# Nanobody design against a Streptomyces DUF4351 protein

The target was a DUF4351 domain-containing protein from Streptomyces.

Target sequence: MAVGTYFPGRGTIVEESYLKGKEEGQAVERALSVLRVLDARQIDTTDAVRARITGCTDLDTLERWFSRALTAGEADDLFVDE

Starting nanobody, numbered sequentially: QVQLQESGGGLVQAGGSLRLSCAASGYTDSIEYTGWYRQAPGKEREFVAAIASYGSTGYADSVKGRFTISRDNAKNTVYLQMNSLKPEDTAVYYCAAFVYSGTYRQYWGQGTQVTVSS

This is the structural model for those sequences.
Amino acid sequence: MAVGTYFPGRGTIVEESYLKGKEEGQAVERALSVLRVLDARQIDTTDAVRARITGCTDLDTLERWFSRALTAGEADDLFVDE
Amino acid sequence: QVQLQESGGGLVQAGGSLRLSCAASGYTDSIEYTGWYRQAPGKEREFVAAIASYGSTGYADSVKGRFTISRDNAKNTVYLQMNSLKPEDTAVYYCAAFVYSGTYRQYWGQGTQVTVSS
């Protein structure tokens, strides 16, 4: 008797868990990129600033912080109006 | 370990467009972000635009809305599309790659001249 193959369907708990794990991995990579821009530009960061950046899981926020890090004069410039 | 070759500069009339290219070779998988910078005579080098390996972009205020940075991963090439050019955009444009592999290193191209006449 043929055995069926299990596949995650759209919207299943398995698909949702896979997509969440992928998004969390992207957030870690983007947070590191923000910190690396600040470090390359010799902008000092406190432990609180670094924790805020590494703790963020929202990809849109991290992309905005990357863009701001490219021209920031100080670390708090990333967080203007946030 | 990263070599950069800029191209696409030249003379253009105000209001015109140019597209700059920055072809990268060597250990390109370790590039964190690639940027365009420019330097006019008698002025300090200034940031223009950058693109992260993950696709996030950033622009200097002076070029926002007129310039677009993009990347073709298959060709390891970063582009700067420059529209609505102004005489104040006249400068030597440099491509730079920022690499992290335990330490930060910066690799720069030789620059390409952009001249915008009125």

All structures and effects on binding were computational predictions, not measurements.

## 1. Y33I/A50N

Binder Y33 in CDR1 lay against target V37, F66 and L70, and A50 in CDR2 touched L70. Of the two, the starting baseline and Y33I/A50N, the baseline was predicted to bind far better. No reliable pose emerged. Losing the ring or placing a polar amide beside leucine may have disrupted this hydrophobic patch.

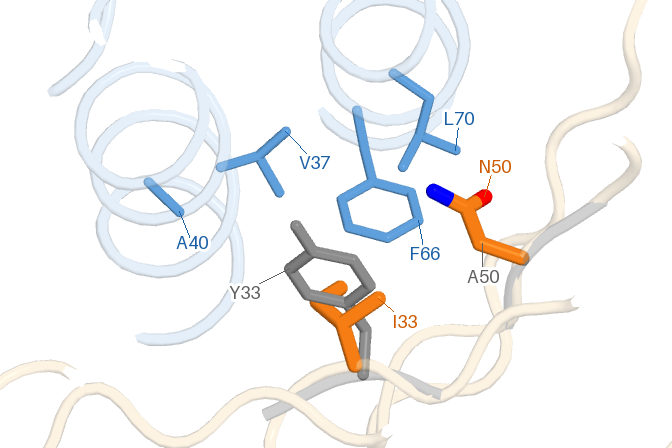
Y33I/A50N is overlaid on the baseline pose near target V37, F66 and L70, with old side chains gray, new ones orange and target residues blue. Only one of the repeated predictions is pictured each time, with dashes for its possible hydrogen bonds; the text follows the consensus of the predictions, so the two can differ.

## 2. G58D/Y104R

Binder G58 in CDR2 grazed target S67 and L70, while Y104 in CDR3 rested on A40. Swapping in G58D/Y104R left a much weaker predicted binder, with no dependable placement. Either new charge may have been poorly suited to these uncharged neighbors.

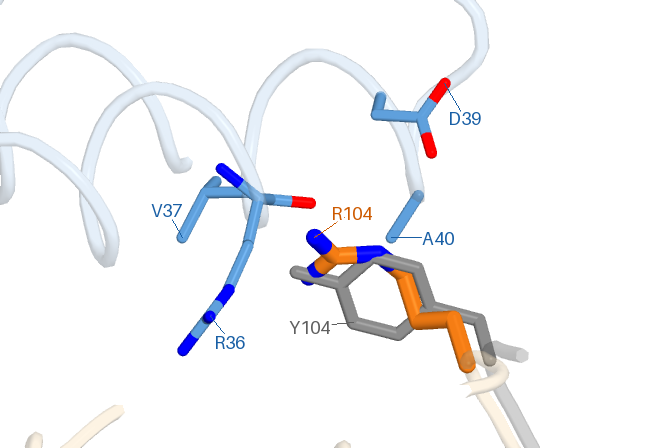
Y104R is overlaid on the baseline pose near target R36, D39 and A40.

## 3. Y33M/A50W

These replacements removed the binder ring touching target V37, F66 and L70 and enlarged the alanine beside L70. Versus the baseline, the variant was probably a far weaker binder. Its pose was unresolved. Both newcomers were hydrophobic, suggesting that shape mattered too.

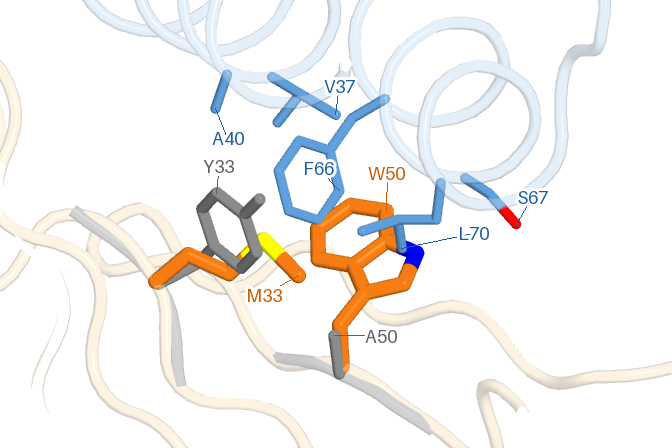
Y33M/A50W is overlaid on the baseline pose near target V37, F66 and L70.

## 4. E32L/Y104A

Binder E32 in CDR1 hydrogen-bonded to target S33 and formed a salt bridge with R36, while Y104 touched A40. The predicted consequence for complex formation was a large loss. No convincing pose remained, perhaps because leucine could not pair with arginine, or because alanine covered too little surface.

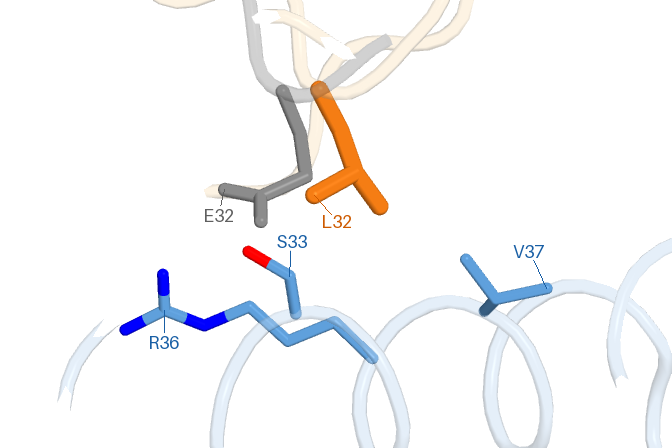
E32L is shown with target S33, R36 and V37.

## 5. E32Q/I51N

Binder E32 paired with target R36, whereas I51 in CDR2 had no steady target contact. Between baseline and variant, the better predicted binder was by far the baseline. The variant could not be placed reliably. Glutamine kept glutamate's shape without its charge, though I51N might also have unsettled the nanobody's fold.

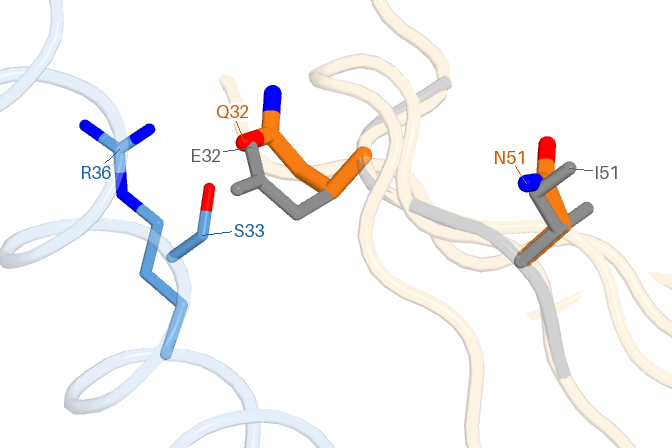
E32Q/I51N is overlaid on the baseline pose near target S33 and R36.

## 6. S56A

Binder S56 in CDR2 sat against target E63 and F66. Swapping in alanine left a much stronger predicted binder, which became the baseline.

A56 kept both contacts. Binder Y54 left target E29, touched E63 and hydrogen-bonded to S33, while binder Y33 lost L70. A methyl group probably suited the phenylalanine better than a partly buried hydroxyl, and may have let the loop settle differently.

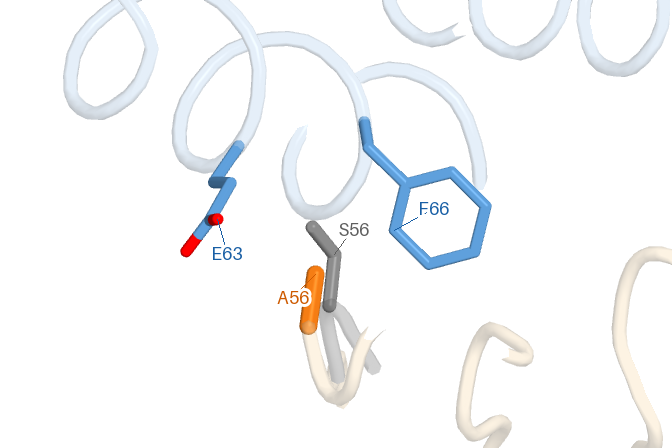
S56A is shown with target E63 and F66.

## 7. D29S/Y100W

Binder D29 in CDR1 had no steady target contact, and Y100 in CDR3 leaned on target R36. Versus the baseline, the variant was probably an equally good binder, and it was not carried forward. S29 stayed clear of the target, W100 kept R36, and binder Y104 also reached it. Either aromatic ring could apparently lie against arginine.

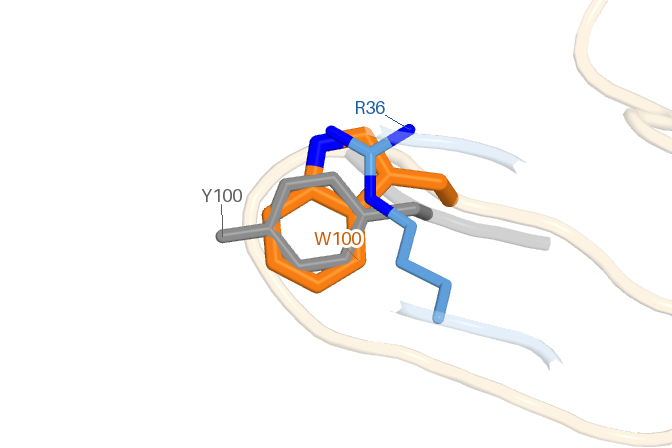
Y100W is shown with target R36.

## 8. E32L/A52T

Binder E32 engaged target S33 and R36, and A52 in CDR2 touched F66. The computed consequence for binding was a large loss, with no trustworthy pose. The missing acid was again a suspect, although branched threonine might also have fitted poorly against F66.

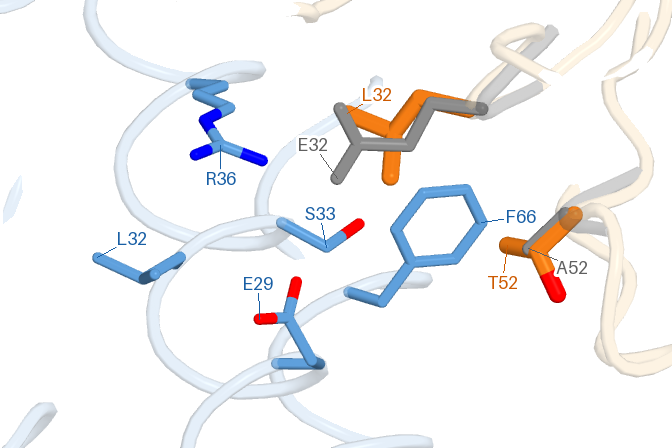
E32L/A52T is overlaid on the baseline pose near target S33, R36 and F66.

## 9. E32D/Q106R

These replacements shortened the binder acid serving target S33 and R36 and changed Q106, a CDR3 residue without steady contact. Of the two designs, the better predicted binder was the variant, which became the baseline.

D32 kept the salt bridge but gave up S33, and R106 brushed target A40. Charge seemed to matter more than reach at position 32, but neither replacement could be credited alone.

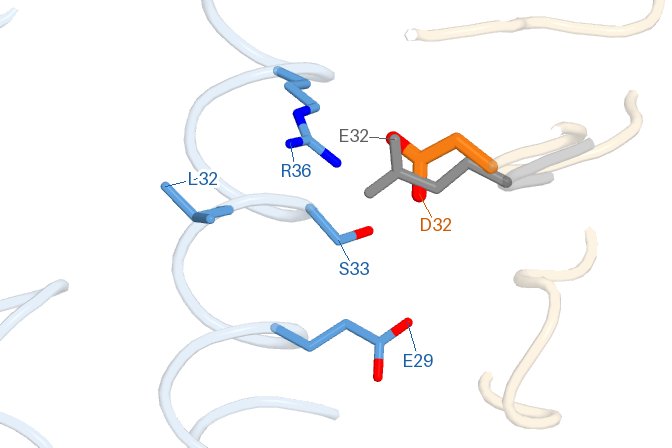
E32D is shown with target S33 and R36.

## 10. D32L

Binder D32 formed the salt bridge with target R36. Swapping in leucine left a far weaker predicted binder.

L32 still touched R36 but could not balance its charge. Binder Y33 lost F66, Y100 lost R36, and Y54 lost its hydrogen bond to S33 while regaining target E29. This single replacement suggested that the acid helped position the surrounding loops.

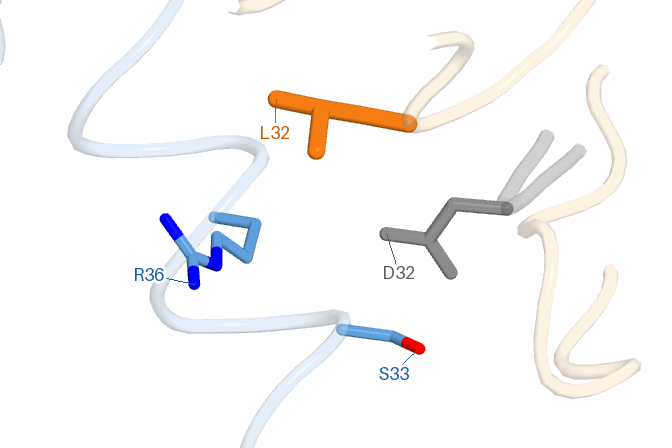
D32L is shown with target S33 and R36.

## 11. Y33K/Y54H

Binder Y33 covered target V37 and F66, while Y54 touched R30, S33 and E63 and hydrogen-bonded to S33. Versus the baseline, the variant was probably much the weaker binder. Its placement was uncertain. Lysine may have brought charge onto a hydrophobic surface, or histidine may have lacked tyrosine's reach.

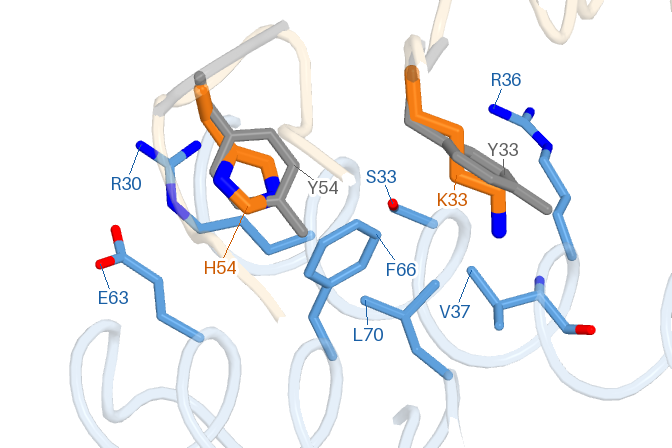
Y33K/Y54H is overlaid on the baseline pose near target R30, S33, V37 and F66.

## 12. Y33M/R106S

Binder Y33 rested on target V37 and F66, and R106 lightly touched A40. The predicted effect on complex formation was a large loss, without a credible pose. Flexible methionine perhaps made a poor substitute for a flat ring, though R106S could have contributed.

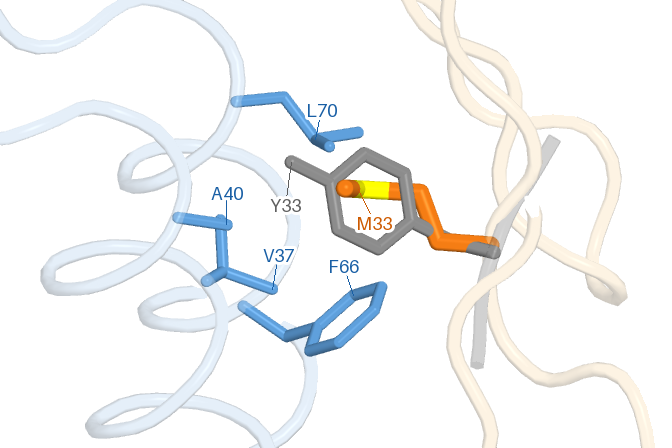
Y33M is shown with target V37, F66 and L70.

## 13. Y100W/Y104V

Binder Y100 lay against target R36, and Y104 against A40. Between baseline and variant, the better predicted binder was the variant, which became the baseline.

W100 spanned R36 and D39, while V104 kept A40. Since Y100W had made little difference alongside D29S, compact valine may have helped, perhaps by making room for the larger ring. Neither replacement was tested alone.

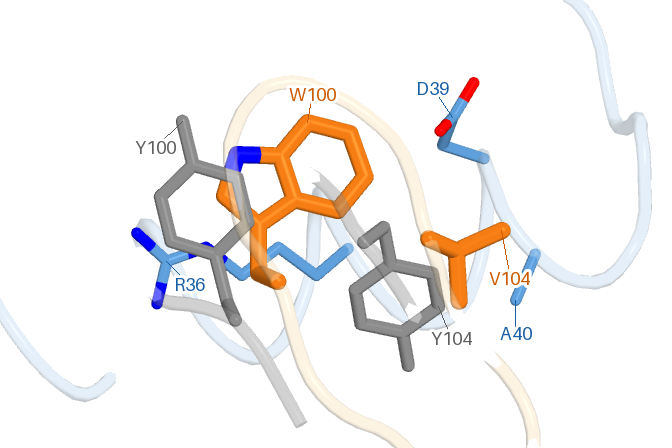
Y100W/Y104V is shown with target R36, D39 and A40.

## 14. Y54R/G58R

Binder Y54 touched target R30 and hydrogen-bonded to S33, while G58 skimmed S67 and L70. Swapping in two arginines left a much weaker predicted binder with no settled pose. Repulsion from R30 or crowding at position 58 could have been responsible.

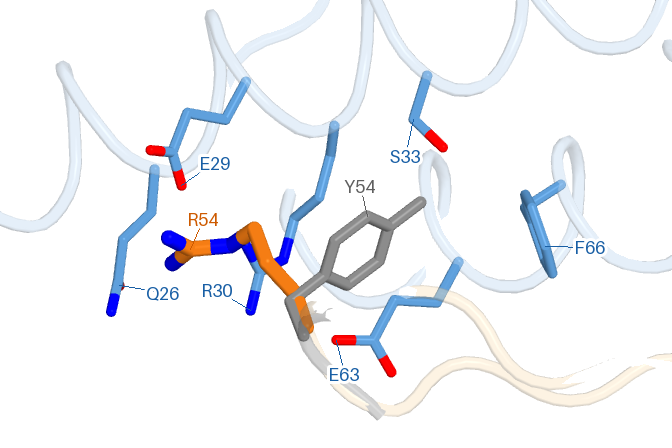
Y54R is overlaid on the baseline pose near target E29, R30 and S33.

## 15. A52N

Binder A52 sat against target F66. Versus the baseline, A52N was probably an equally good binder, and alanine was retained.

N52 kept F66 and binder F98 reached A40, but D32 lost its salt bridge and Y54 lost S33. The contacts did not explain why those losses cost so little.

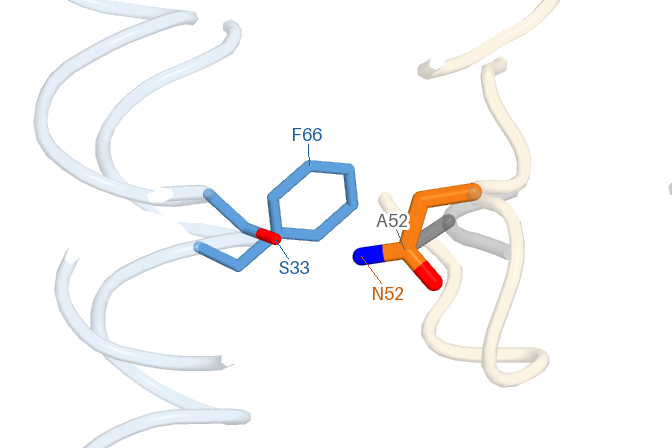
A52N is shown with target S33 and F66.

## 16. Y54E/G58D

These replacements put acids where binder Y54 met target R30 and S33 and where G58 bordered S67 and L70. The predicted consequence for binding was a large loss, with no reliable pose. Since both charges had fared poorly at these positions, losing the ring or filling the space beside glycine seemed likelier causes than the sign of the charge.

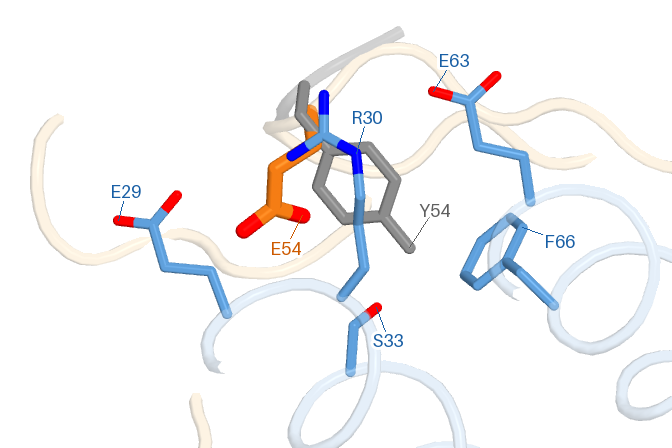
Y54E is overlaid on the baseline pose near target E29, R30, S33 and E63.

## What the predictions favored

The best design was variant 13, carrying E32D/S56A/Y100W/Y104V/Q106R. It was predicted to bind far better than the starting nanobody, through a confidently modelled interface.

Final sequence: QVQLQESGGGLVQAGGSLRLSCAASGYTDSIDYTGWYRQAPGKEREFVAAIASYGATGYADSVKGRFTISRDNAKNTVYLQMNSLKPEDTAVYYCAAFVWSGTVRRYWGQGTQVTVSS

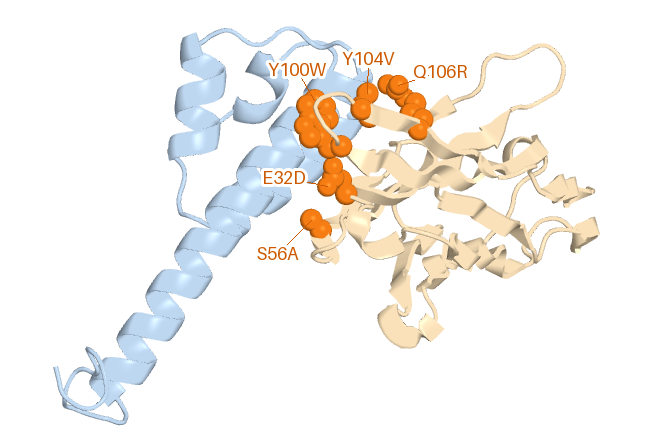
The final complex shows the target in pale blue, the binder in pale orange and side chains changed from the start as orange spheres.

On the target's helical surface, the predictions favored meeting R36 with an acid at binder position 32 and an aromatic ring at 100. The hydrophobic patch of target V37, F66 and L70 suited binder Y33, framework F47 and small side chains at 50, 52 and 56. Alanine at 56 gave the only isolated gain, and 52 also tolerated asparagine.

Around the edges, binder Y54 hydrogen-bonded to target S33, and binder T57 made a backbone hydrogen bond with S67. Target A40 accommodated binder V104, and its backbone accepted a hydrogen bond from R106.

The clearest thing to avoid was removing the acid at binder position 32. The predictions also disfavored replacing Y33 or Y54, enlarging A50, or putting a charge at 58, although that evidence came only from paired replacements.